User: The target is a DNA-directed DNA polymerase from Carnobacteriaceae.

Target sequence: MTPEAFELFIQLTDAKLSTAMSELPKLLLFSSDTKQITKSAVNDLVAKSLEQNIFALVEYVLKRQTANALSLYQDLLLQKEDPIKINAILMTQFRLLLQVKFLEKKGYQQGDSAGMLKVHPYRVKLAIQQARKFSEKVLISAFEGLVDAEYRLKTGQGDKEMQFELFVLQFAAVK

Starting minibinder sequence: MDEEVELVIALNDAGERYNRLVLEALNSNGDGDSYGDYYDIFASNPELAEAYDEWVRVMKRFIRLFR

Modelled complex:
């Protein structure tokens, strides 16, 4: 396995042994002729963890790629992920983006931030990279919008599956 | 330790507590959509409702740091 393939495999399995053991046979079978597992093979064959799907979903939302965001969300629902769980993990990702943005502004290095937040260093690395693509203002606006969606979920204001979809459409409409 | 950094750490702790309690409540009701609405989960779990209120309070303070 190439270093790039190994890094992606750890990312997509969320560093969990049980997930890695379930995905590895597909890679071995696909790569039997080449005897090398490539980044492309890992990307094509390894099912993404919920956290990796959430990372992609956040990217689609912040880039205002509404169709991709809604399509991915619908895929998660078809996989039987609970909207409450999806929303909670989304909240965690946006919180992490704002936390790493703030700590970077204060001059903290990636490793120090991972220790403070008690988050795996690789996840902090990815969060810093994602946060750098967007302004503080955009990140705060998205986070506040998602908090409002969670409040609607908490108070029973409508269909639980629709609250994230409404947030995505509302965020896309703001310039 | 800076008070602002302490707030970052407090936000992380409040958020993780909330997430844990959400997942625990969902696992307790894990036979699917028989309950239907999210608000039942908070009404049935006072500790979860408290964790949400604390998380929101700390989050509002944290967002002010960007101003």
């Amino acid at each position: 396995m190439t270093p790039e393939a190994f890094e992606l495999f750890i990312q997509l399995t969320d560093a969990k042994l049980s997930t890695a053991m379930s995905e590895l046979p597909k890679l071995l079978l696909f790569s039997s002729d080449t005897k090398q597992i490539t980044k492309s093979a890992v990307n094509d064959l390894v099912a993404k963890s919920l956290e990796q799907n959430i990372f992609a979903l956040v990217e689609y939302v912040l880039k205002r790629q509404t169709a991709n965001a809604l399509s991915l969300y619908q895929d998660l629902l078809l996989q039987k992920e609970d909207p409450i769980k999806i929303n909670a993990i989304l909240m965690t990702q946006f919180r992490l983006l704002l936390q790493v943005k703030f700590l970077e502004k204060k001059g903290y290095q990636q490793g120090d931030s991972a220790g403070m937040l008690k988050v795996h260093p690789y996840r902090v690395k990815l969060a810093i990279q994602q946060a750098r693509k967007f302004s503080e203002k955009v990140l705060i606006s998205a986070f506040e919008g998602l908090v409002d969606a969670e409040y609607r979920l908490k108070t029973g204001q409508g269909d639980k599956e629709m609250q994230f979809e409404l947030f995505v459409l509302q965020f896309a409409a703001v310039k | 330790m800076d008070e602002e950094v302490e707030l970052v750490i407090a936000l992380n702790d409040a958020g993780e507590r909330y997430n844990r309690l959400v997942l625990e409540a969902l696992n307790s009701n894990g036979d699917g959509d028989s309950y239907g609405d999210y608000y039942d989960i908070f009404a049935s779990n006072p500790e979860l409702a408290e964790a949400y209120d604390e998380w929101v309070r700390v989050m509002k303070r944290f967002i002010r740091l960007f101003r």

Expert: Every structure and outcome here comes from computer prediction, with nothing measured in a lab.

User: The first trial is V8->Y/F42->E, in helices 1 and 2 of the binder. What happens?

Expert: The design is predicted to bind far worse, so the starting sequence remains the incumbent. V8 nestles against the target's Q99, F102 and L103, and F42 rests on target K154. The mutant cannot be placed reliably, leaving its contacts unknown. Tyrosine may be too bulky, or glutamate may sacrifice useful packing, but neither mutation can be blamed alone.

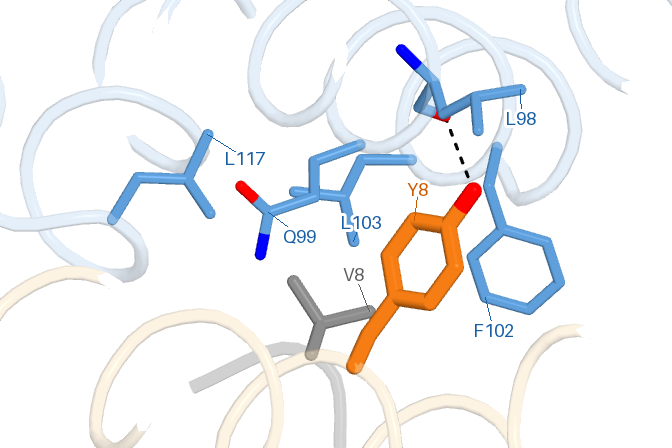
V8->Y is shown with the old side chain gray, the new one orange, and target L98, Q99, F102, L103 and L117 blue. Throughout, dashed lines are the polar contacts of just the one model drawn; the text counts only contacts that most of the models share.

User: What about V22->I/Y52->V, in helices 1 and 3?

Expert: The pair is predicted to be neutral and is not kept. V22 only grazes target I84 and A88, whereas the longer isoleucine settles against I84. Valine at 52 retains the tyrosine's contacts with target E150 and K154, and binder V56 now meets target V147.

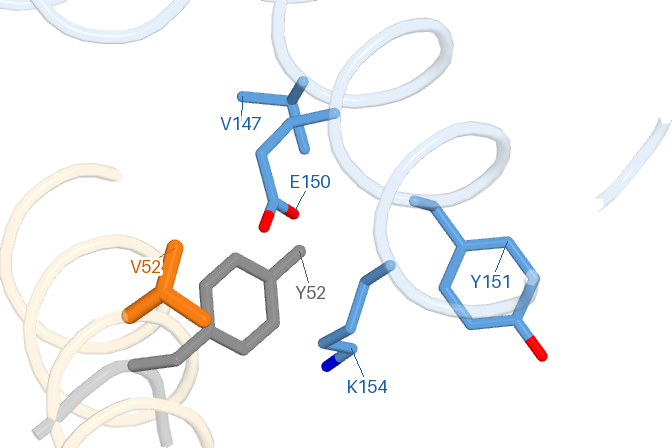
Y52->V is shown with target V147, E150, Y151 and K154.

User: And N12->G, in helix 1?

Expert: This design is predicted to bind better and becomes the incumbent. N12 hydrogen-bonds to target R95 and the backbone of L117, while glycine merely brushes R95 and Q99. Elsewhere, binder D13 gains a salt bridge to target K118, and binder N19 a hydrogen bond to the backbone of target A88, though the binder's V5 and F62 lose some packing. Glycine usually destabilizes a helix, but removing this side chain may let its neighbors fit better.

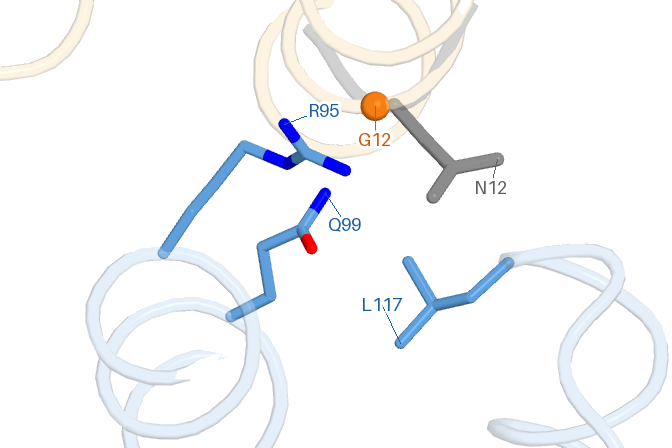
N12->G is shown with target R95, Q99 and L117.

User: What does V5->T do, early in helix 1?

Expert: Predicted binding is about the same, so valine stays. It touches target L103 and Y108, while the similarly sized but more polar threonine keeps only Y108. Binder M1 picks up a contact with target M116.

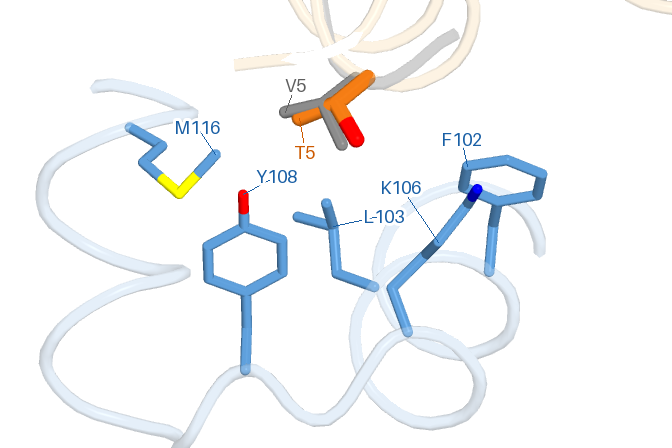
V5->T is shown with target F102, L103, K106, Y108 and M116.

User: How does A43->R fare, in helix 2?

Expert: It is predicted to be neutral and is dropped. Neither residue makes a lasting contact with the target, so the added charge appears to have no partner there.

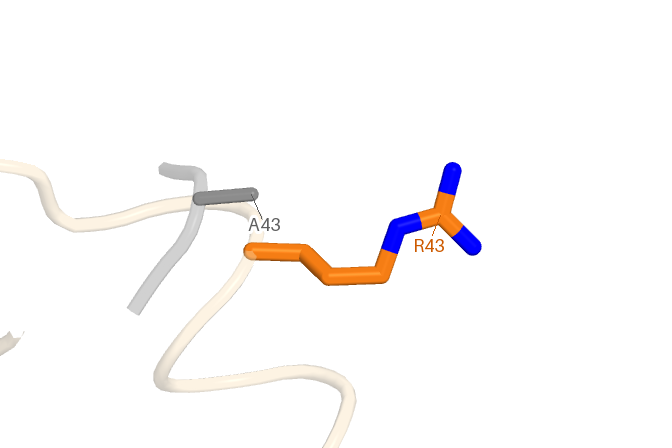
A43->R is shown, with no target residue near enough to draw.

User: And Y38->I, in the same helix?

Expert: Binding is predicted to be essentially unchanged, and the incumbent stands. Both side chains lie against target I84, L153 and K154, suggesting that this packing needs no aromatic ring.

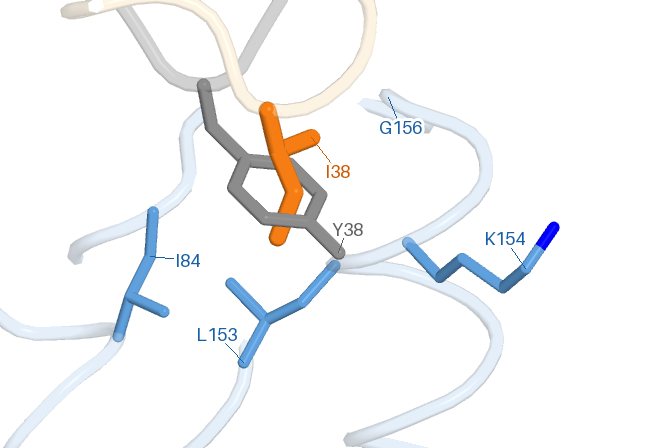
Y38->I is shown with target I84, L153, K154 and G156.

User: What about the loop mutation D33->G?

Expert: The prediction is neutral, so D33 stays. Neither aspartate nor glycine engages the target consistently. Binder F66 gains a contact with target F102, with no evident benefit.

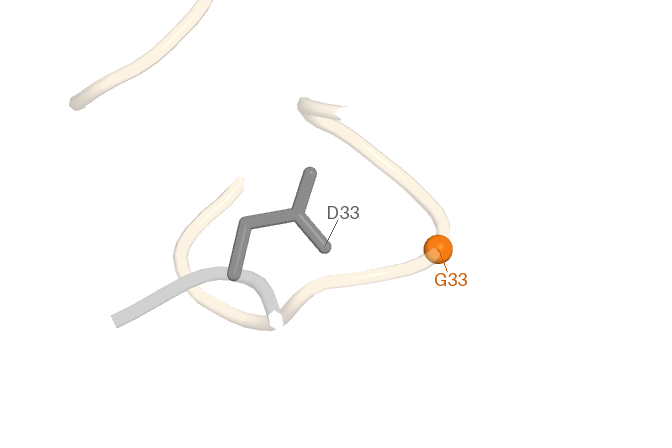
D33->G is shown with the old binder overlaid on the new pose and no target residue near enough to draw.

User: Back in helix 2, what does Y38->Q do?

Expert: It is predicted to bind about as well and is not adopted. The polar glutamine gives up the tyrosine's packing against target I84, L153 and K154, while binder L26 gains target D82 and binder F66 gains target F102. Either these compensate or position 38 contributes little.

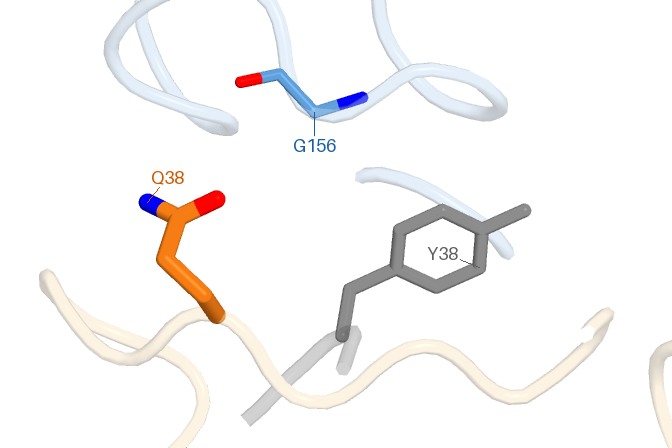
Y38->Q is shown near target G156, with the old binder overlaid on the new pose.

User: What comes of L23->F/D31->A, in helix 1 and a loop?

Expert: Together they are predicted to be neutral, and neither is kept. Phenylalanine extends the leucine's contact with target K85 to A88 and I89, while position 31 has no stable contact either way. The binder's L26 and F66 gain packing, but its N19 loses the bond to target A88 and its Y38 leaves target I84, so gains and losses may cancel.

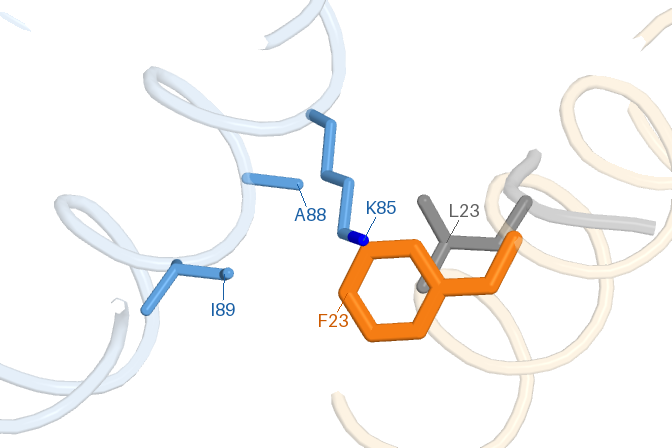
L23->F is shown with target K85, A88 and I89.

User: E16->R reverses a charge in helix 1. What is the result?

Expert: Little changes in predicted binding, and E16 stays. The glutamate only skims target R95 in the incumbent. Arginine hydrogen-bonds to the backbone of target L117 and leans on K118, but brings positive charge close to R95 and K118. That repulsion may offset the new contacts, although packing also shifts elsewhere.

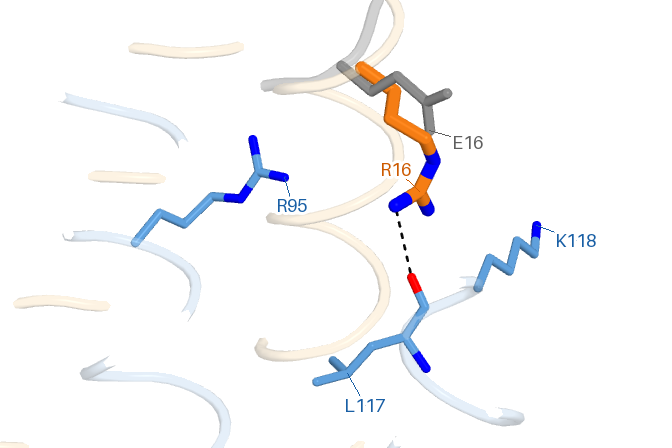
E16->R is shown with target R95, L117 and K118.

User: How about L26->H/A43->R, in helices 1 and 2?

Expert: This trial is predicted to be neutral, leaving the incumbent in place. Histidine keeps the leucine's contact with target I84 and adds a hydrogen bond to D82, while position 43 still finds no partner. The new bond may do little more than replace bonds to water.

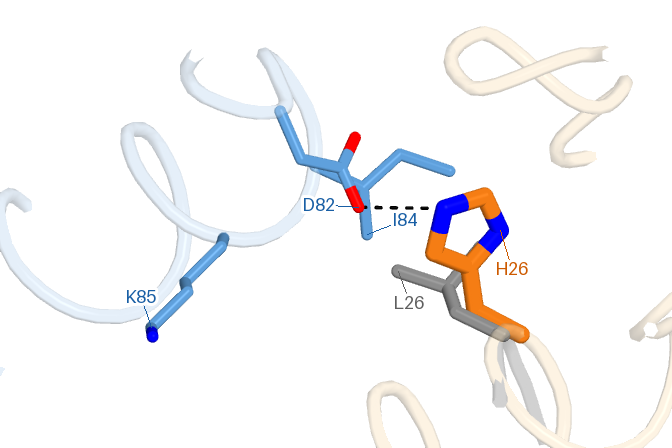
L26->H is shown with target D82, I84 and K85.

User: And F66->Y, at the end of helix 3?

Expert: It is predicted to bind neither better nor worse, and is set aside. Both rings sit against target E136 and I140. The tyrosine adds a hydrogen bond to E136 without apparent gain.

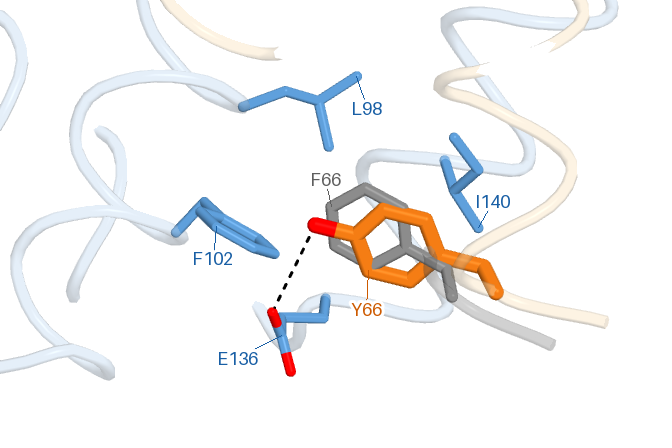
F66->Y is shown with target L98, F102, E136 and I140.

User: What happens with L11->F/I63->L, in helices 1 and 3?

Expert: The pair is predicted to be beneficial and joins G12 in the incumbent. L11 touches target R95, whereas phenylalanine also reaches L98, Q99 and F143. Leucine at 63 keeps target F143 but loses the isoleucine's contacts with I140 and E144. Binder E16 gains a hydrogen bond to target T92 and binder F66 meets target F102, while binder D13 loses its salt bridge and binder V5 leaves target L103. The larger ring plausibly fills a partly hydrophobic hollow, but neither mutation is tried alone, so the credit belongs to the pair.

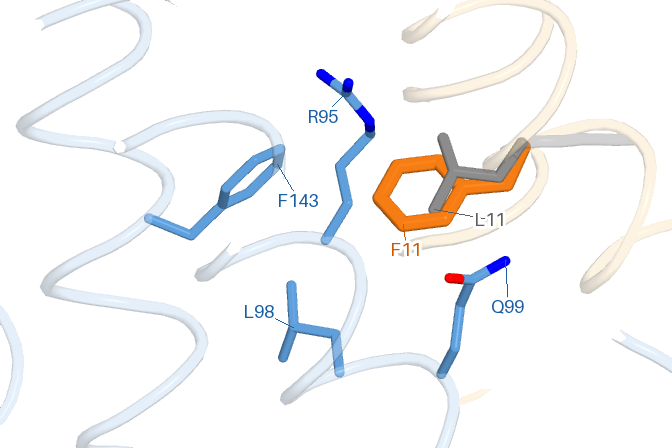
L11->F is shown with target R95, L98, Q99 and F143.

User: What about Y39->H/F66->W, in helices 2 and 3?

Expert: No real change in binding is predicted, so neither is carried forward. Y39 makes a backbone-to-backbone hydrogen bond with target K154, whereas histidine only grazes that region. Tryptophan keeps the phenylalanine's contacts with target L98, F102, E136 and I140 and adds K101, so there seems to be room for a larger ring.

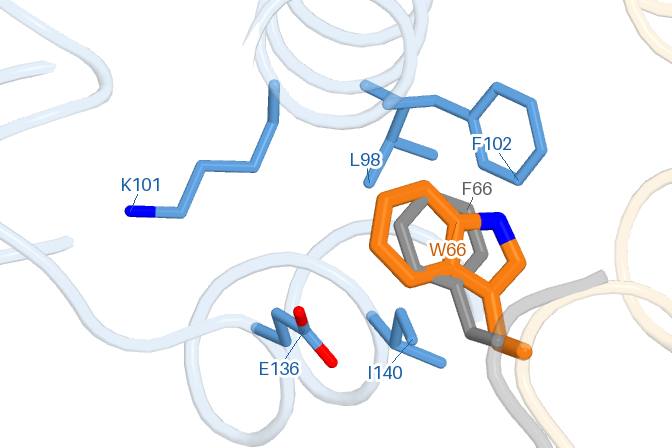
F66->W is shown with target L98, K101, F102, E136 and I140.

User: How does A43->R, in helix 2, fare on this incumbent?

Expert: Again it is predicted to be neutral, and alanine stays. As before, neither side chain holds on to the target.

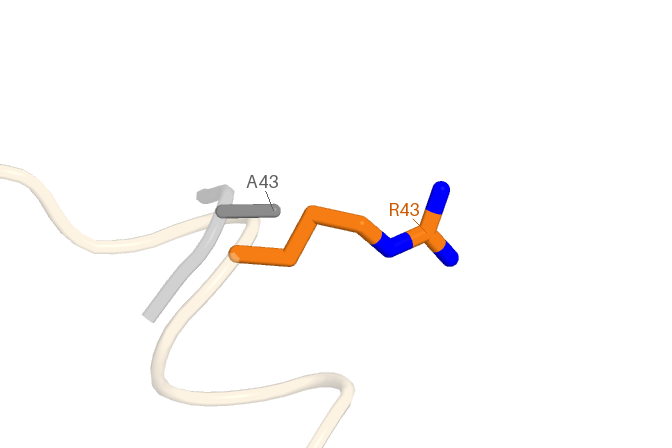
A43->R is shown, with no target residue within drawing range.

User: And W55->R, in helix 3?

Expert: The mutant is predicted to bind about equally well and is not kept. Tryptophan lies against target M91, R95 and F143, and arginine trades that packing for a salt bridge to target E150. Binder F11 loses target L98 and Q99, and binder E16 its bond to target T92, while binder D13 regains its salt bridge. Charge pairing may make up for the lost packing.

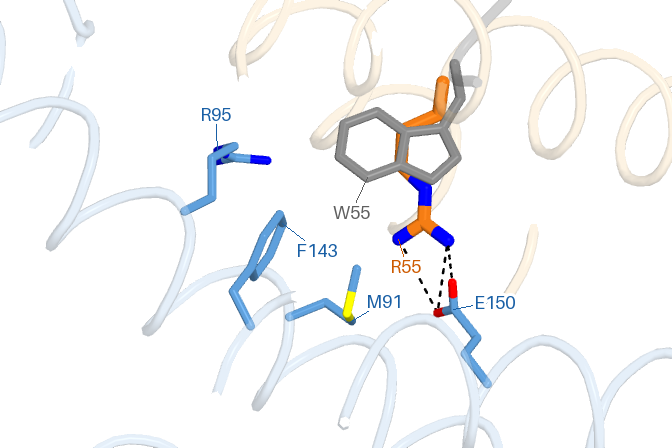
W55->R is shown with target M91, R95, F143 and E150.

User: Which design is best overall, and what does this target want from a binder?

Expert: The best carries L11->F/N12->G/I63->L. It is predicted to bind far better than the start, with a confidently modelled interface.

Final sequence: MDEEVELVIAFGDAGERYNRLVLEALNSNGDGDSYGDYYDIFASNPELAEAYDEWVRVMKRFLRLFR

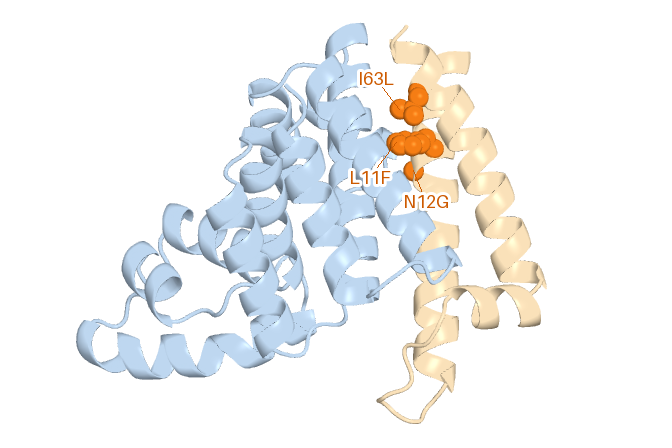
The final complex is shown with the target pale blue, the binder pale orange and L11->F/N12->G/I63->L as orange spheres.

The predictions favor hydrophobic side chains from binder helices 1 and 3 covering the target's L98, F102, L103 and F143. On the binder, that means a compact valine at 8, phenylalanine at 11 together with leucine at 63, and support from M59, F62, L65 and a ring at 66. Glycine is favored over asparagine at 12, despite the lost hydrogen bonds.

Polar contacts border this patch in the model. Binder D2 and E4 pair with target K106, binder E16 with target R95 and T92, binder Y18 with target E150, and binder N19 with target A88 and T92. Of these binder positions only 16 is varied, and it tolerates a charge reversal. Positions 38 and 55 also accept quite different chemistry.

The combination to avoid is tyrosine at 8 with glutamate at 42. Extra hydrogen bonds from 26 or 66, and mutations at 33 and 43, which lack stable target contacts, bring no predicted gain.